# Side-chain replacements in a minibinder against an ASCH domain-containing protein

Target, an ASCH domain-containing protein from unclassified Elusimicrobiota (possibly a single domain of it): MLECVFGWYGDNDLGERLIGLILSGGKTATACPIYDPPEAAVGERMAILDKAGRQRAVIRITRQEIRKWRDFDADLAGRIGMSLEELGHALPAANSRELSPDEELRVTYFQLVP

Starting minibinder, 63 residues: MLTELERRFLERHRRIREELIAEGVGERALAVFDRKAERKLEAYRSGDELAARALEFMPPGQI

Folding the sequences together gives this model.
Amino acid sequence: MLECVFGWYGDNDLGERLIGLILSGGKTATACPIYDPPEAAVGERMAILDKAGRQRAVIRITRQEIRKWRDFDADLAGRIGMSLEELGHALPAANSRELSPDEELRVTYFQLVP
Amino acid sequence: MLTELERRFLERHRRIREELIAEGVGERALAVFDRKAERKLEAYRSGDELAARALEFMPPGQI
Repeated sequence: MLECVFGWYGDNDLGERLIGLILSGGKTATACPIYDPPEAAVGERMAILDKAGRQRAVIRITRQEIRKWRDFDADLAGRIGMSLEELGHALPAANSRELSPDEELRVTYFQLVP
Repeated sequence: MLTELERRFLERHRRIREELIAEGVGERALAVFDRKAERKLEAYRSGDELAARALEFMPPGQI
């Protein structure tokens, strides 16, 4: 089973908050720039790790799409676990750069596996 | 043989990896960090133009 880490040093505990949202059902999607190679295909499971390497959840990938940064809306931000305003700051910060409106991102939808 | 972009990427990966170890990041999370770097290098070496951008940017920005 492939593994995915949420959290990095200097993230002000954002990774822990995202894991908590996954566990509570408040986060059912994630996004990253398309140049980051995809890890799991639709239908596959992933283990969610924290930065200490502890497994916190198992998810199953349900859908993937490519969406331009300018086309992110409040509904998608909510599925990611944030307001659109919060996401507007968090995603560029996680990439250490601004994102252009034309930046293509891979959006990956998932559900928690009991 | 390494390109200049690959050399910079690998040096940055090593440096960040040392910082993660010093901060107490677990072996399983370090293995994920290494695997993602290997996948970026593989994509770059296979001629994927987008992969050059992946080698420029760290950490990978998943939210």

In the starting complex, the binder's second helix crossed the target's strand residues Glu3, Val5 and Leu49 and reached its acidic loop around Pro37. The first helix touched target Tyr9, the third covered target Tyr35, and the C-terminal tail placed binder Ile63 among mostly nonpolar target side chains. All structures and binding effects described here were computed, not measured in a laboratory.

Each variant was built on the template, meaning the best design up to that point.

## A29V+R39F+K40M

For the A29V+R39F+K40M variant, predicted affinity held steady. In the binder's second helix, Val29 kept alanine's contacts with target Val5 and Lys51. Phe39 still touched target Pro37 but lost arginine's contact with Glu39 and hydrogen bond to the Pro38 backbone, while binder Met40 added packing against target Tyr35. Gains and losses may have cancelled, and none of the replacements was kept.

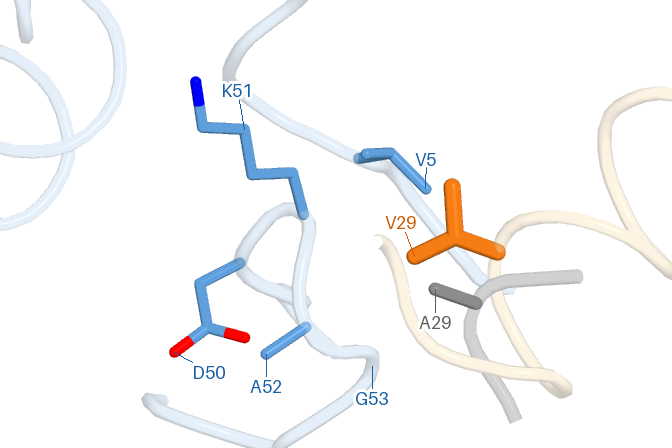
A29V near target Val5 and Lys51, with the old side chain gray, the new one orange and target residues blue. Dashes in these pictures mark polar contacts in a single prediction; some don't hold up in repeat predictions, and the text doesn't count them.

## K36E

With K36E introduced, modelled affinity stayed about level. Binder Lys36, in the second helix, had formed a salt bridge with target Glu39, and glutamate put a like charge there instead. Tolerance of this reversal suggested that the bridge contributed little. Lysine was retained.

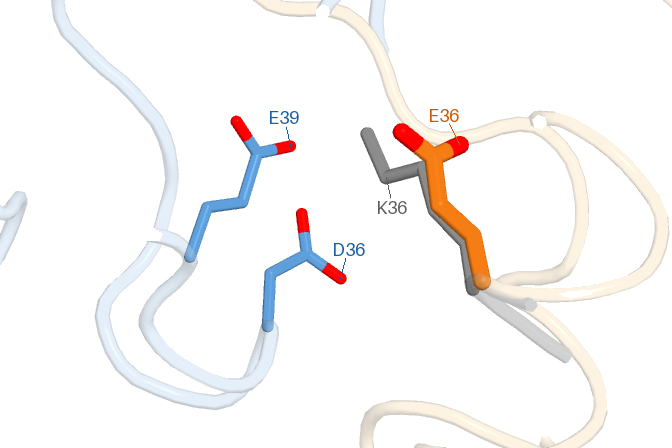
K36E beside target Asp36 and Glu39.

## R28F+R39K+I63L

After R28F+R39K+I63L, the binder showed a large predicted loss in affinity relative to the template. Binder Arg28 had formed a salt bridge with target Glu3, binder Arg39 had bonded to the target's Pro38 backbone, and binder Ile63 had nestled against target Trp8 and Leu91. The variant could not be placed reliably on the target, so its contacts were unknown and no single replacement could be blamed. It was discarded.

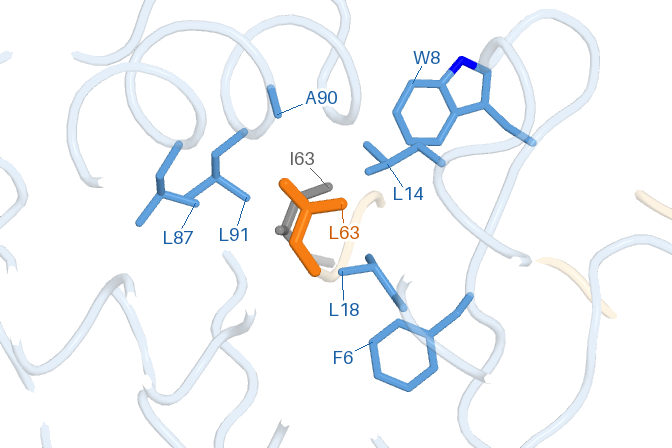
I63L among target Trp8, Leu18, Ala90 and Leu91.

## I63V

According to the prediction, I63V made the binder no better or worse at holding the target. The smaller terminal residue lost contact with target Trp8 and Ala94 and a hydrogen bond to Thr30. It kept packing against target Met82, Ala90 and Leu91, and its backbone still bonded to Lys27 and Ala31, which apparently sufficed. Isoleucine stayed.

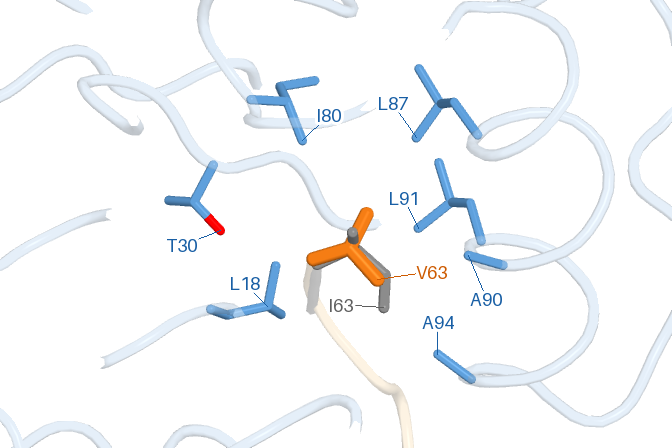
I63V among target Thr30, Ala90, Leu91 and Ala94.

## V25Q

The computed outcome of V25Q for engagement of the target was essentially no change. In the loop between the binder's first two helices, glutamine rested against target Lys51 as valine had. That contact seemed not to require a nonpolar residue, and the template was unchanged.

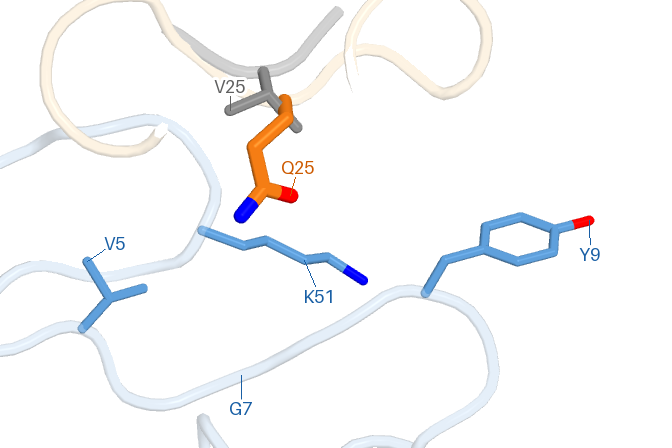
V25Q near target Tyr9 and Lys51.

## V32R

For the V32R variant, predicted affinity declined. Binder Val32, in the second helix, had sat against target Glu3 and Val5. Arginine kept these contacts, reached target Cys4 and hydrogen-bonded to the Glu3 backbone, but binder Arg28 lost its packing against target Glu3 and its bond to Gln55. A second long, positive side chain one turn away probably disturbed Arg28, and valine was retained.

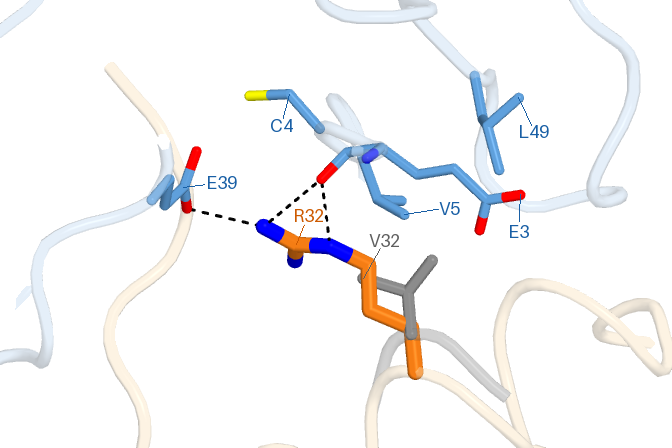
V32R beside target Glu3, Cys4 and Val5.

## Q62E

With Q62E introduced, the expected affinity of the binder for the target rose. Gln62, in the binder's tail, had touched target Phe6 and Thr30, whereas glutamate hydrogen-bonded to Thr30 and lay against Thr30 and Cys32. Binder Phe33 also gained contact with target Trp8. The new bond, or a better seating of the tail, may have produced the gain. This variant became the template.

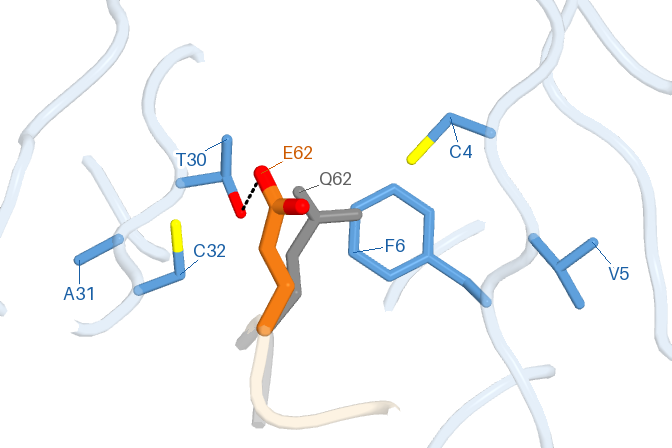
Q62E near target Phe6, Thr30 and Cys32.

## R28H

After R28H, the binder showed a large loss in computed affinity. Arg28, early in the binder's second helix, had stretched along target Leu49 and Gly53 while pairing its charge with Glu3. Histidine touched and hydrogen-bonded to Glu3 but lost the salt bridge and the other packing, and binder Arg39 left target Pro37. The shorter, mostly neutral ring seemed a poor substitute and was rejected.

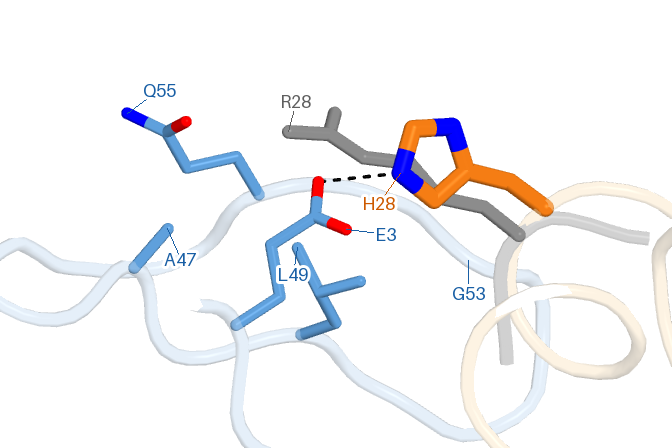
R28H near target Glu3, Leu49 and Gly53.

## R28L

According to the prediction, R28L made the binder worse at holding the target. Leucine kept only the contact with target Leu49, losing Glu3 and Gly53. Histidine and leucine thus each preserved part of arginine's role, suggesting that the site favored reach and positive charge together. The contacts did not explain why histidine fared worse. Arginine stayed.

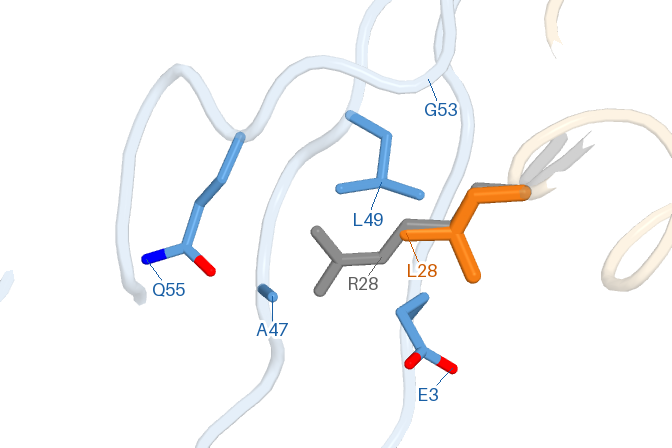
R28L near target Glu3, Leu49 and Gln55.

## K40F

The modelled outcome of K40F for engagement of the target was a loss. In the template, binder Lys40 of the second helix formed a salt bridge with target Asp36 and touched Pro37. Phenylalanine touched both but offered no charge. Binder Lys36 switched its bridge from target Glu39 to Asp36, and binder Glu62 came close to that same acid. Because methionine had been tolerated here in a combined variant on the earlier template, ring bulk may have mattered alongside charge. The replacement was dropped.

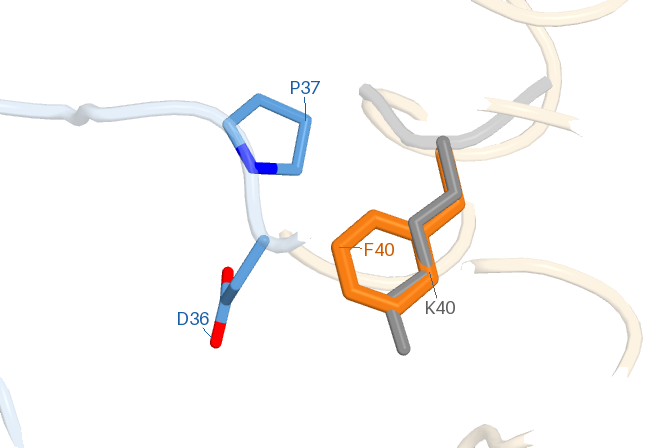
K40F beside target Asp36 and Pro37.

## E62I

For the E62I variant, predicted affinity was little changed. Isoleucine exchanged the hydrogen bond to target Thr30 and contacts with Thr30 and Cys32 for packing against Cys4 and Phe6. The binder's tail gained contacts with target Ala94, Asn95 and Ser96, while binder Leu20 and Phe33 left target Trp8. These shifts may have offset one another, so the Thr30 bond appeared replaceable. Glutamate was retained.

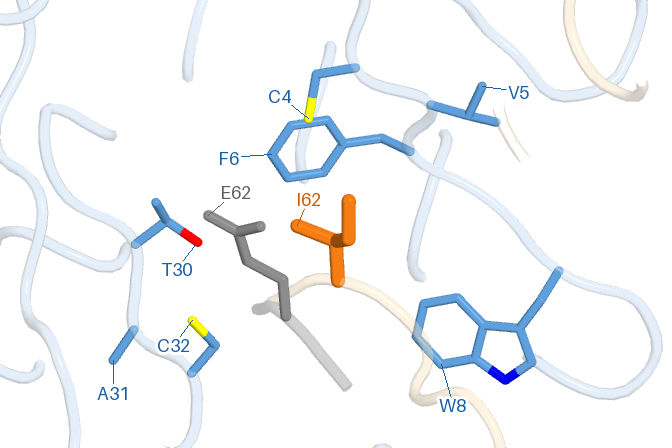
E62I near target Cys4, Phe6 and Thr30.

## F57R

With F57R introduced, modelled affinity rose. Just beyond the binder's third helix, arginine lay against target Tyr35 and Arg97 as phenylalanine had, despite sharing the charge of Arg97. Binder Met58 and Pro60 gained contacts with target Ser96 and Asn95, and binder Gly61 formed a backbone hydrogen bond with target Ala94. Binder Lys36, Arg39 and Ile63 lost interactions with target Glu39, Pro37 and Thr30, respectively.

Closer seating of the tail may have helped, although E62I had made the same new contacts without a gain, so the explanation was incomplete. This variant became the template.

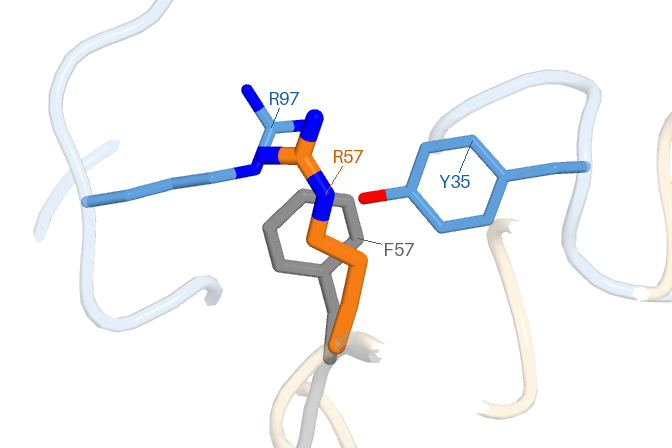
F57R beside target Tyr35 and Arg97.

## A29K+F33L+P60Y

After A29K+F33L+P60Y, the binder showed a steep predicted loss in affinity. In the template, binder Ala29 faced target Val5 and Lys51, binder Phe33 had no persistent target contact, and binder Pro60 touched target Asn95. No dependable bound arrangement emerged for the variant, which was discarded. Crowding a lysine against target Lys51 or loosening the tail by removing proline were plausible causes, but neither was tested alone.

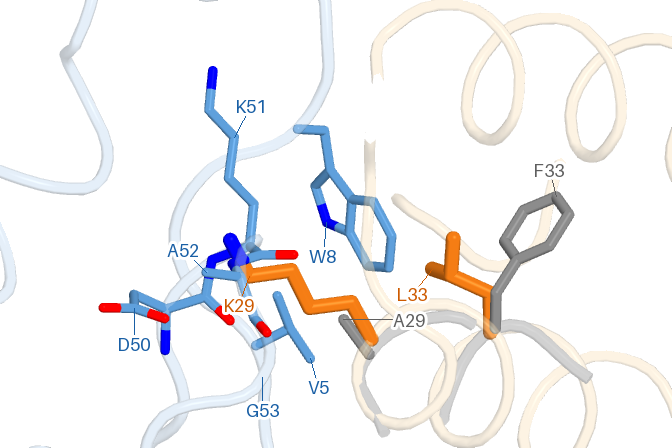
A29K and F33L, overlaid on the earlier design's pose, near target Val5, Trp8 and Lys51.

## L20D+E23D+G61S

According to the prediction, L20D+E23D+G61S made the binder better at holding the target. In the binder's first helix, Asp20 gave up leucine's contact with target Tyr9, while Asp23 kept glutamate's. In the tail, Ser61 preserved the backbone bond to target Ala94 and added packing against Trp8 and Ala94. Binder Phe33 also reached target Val5. Serine offered the most visible new contacts, but the gain could be assigned only to the whole set, which entered the template.

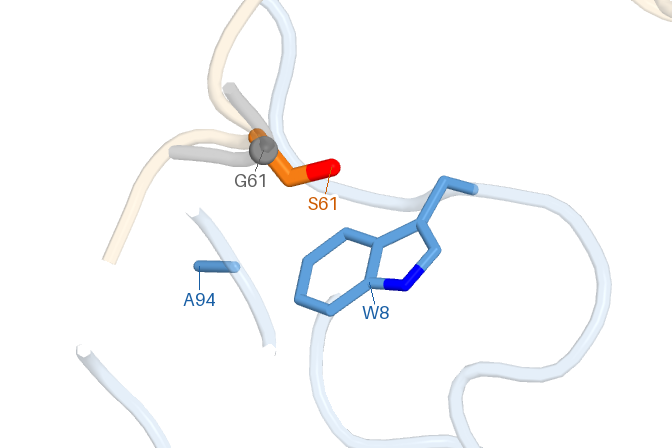
G61S near target Trp8 and Ala94.

## R35K

The predicted outcome of R35K for engagement of the target was no appreciable change. Binder Arg35, in the second helix, had formed a salt bridge with target Glu3, whereas lysine made no lasting contact. The bridge seemed dispensable, perhaps because binder Arg28 already paired with that acid. Arginine was retained.

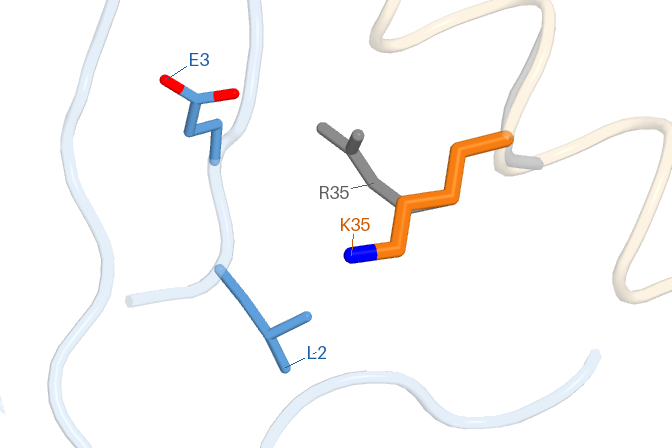
R35K near target Leu2 and Glu3.

## R53E

For the R53E variant, computed affinity held steady. In the binder's third helix, glutamate leaned on target Tyr35 as arginine had, and binder Lys36 gained contact with target Glu39. The tyrosine contact appeared indifferent to the sign of the charge. The replacement was not carried forward.

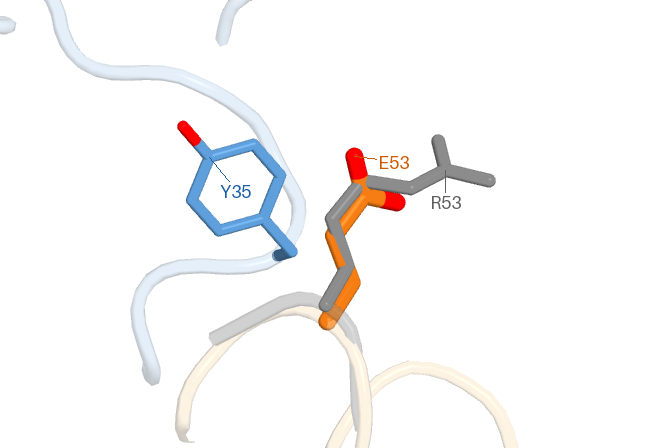
R53E beside target Tyr35.

## Final design: L20D+E23D+F57R+G61S+Q62E

The best design, predicted to bind far better than the starting one, had this sequence: MLTELERRFLERHRRIREEDIADGVGERALAVFDRKAERKLEAYRSGDELAARALERMPPSEI

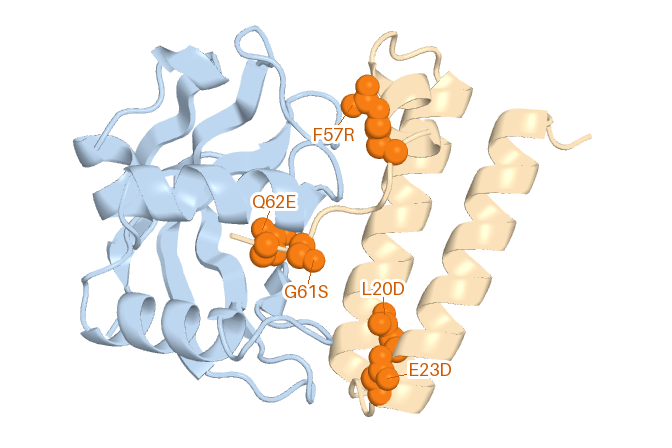
The final complex, with the target pale blue, the binder pale orange and side chains that differ from the start as orange spheres.

The final interface was modelled with confidence. Binder Arg57 hydrogen-bonded to target Tyr35, a possible further reason for its benefit. Binder Glu62 now lay against target Cys4, Val5 and Phe6, without its earlier bond to Thr30.

Along the target's strands, the predictions favored arginine at binder position 28, spanning target Leu49 and Glu3, with compact nonpolar residues at positions 29 and 32 over target Val5. They favored lysine over phenylalanine at position 40, facing target Asp36, and arginine over phenylalanine at 57, beside target Tyr35. In the tail, they supported glutamate or isoleucine at 62 and isoleucine or valine at 63. Serine at 61 was favored in combination with aspartates at 20 and 23.

Binder positions 25, 35, 36 and 53 tolerated the replacements tried. The predictions argued against histidine or leucine at 28, arginine at 32, phenylalanine at 40, and the combinations R28F+R39K+I63L and A29K+F33L+P60Y.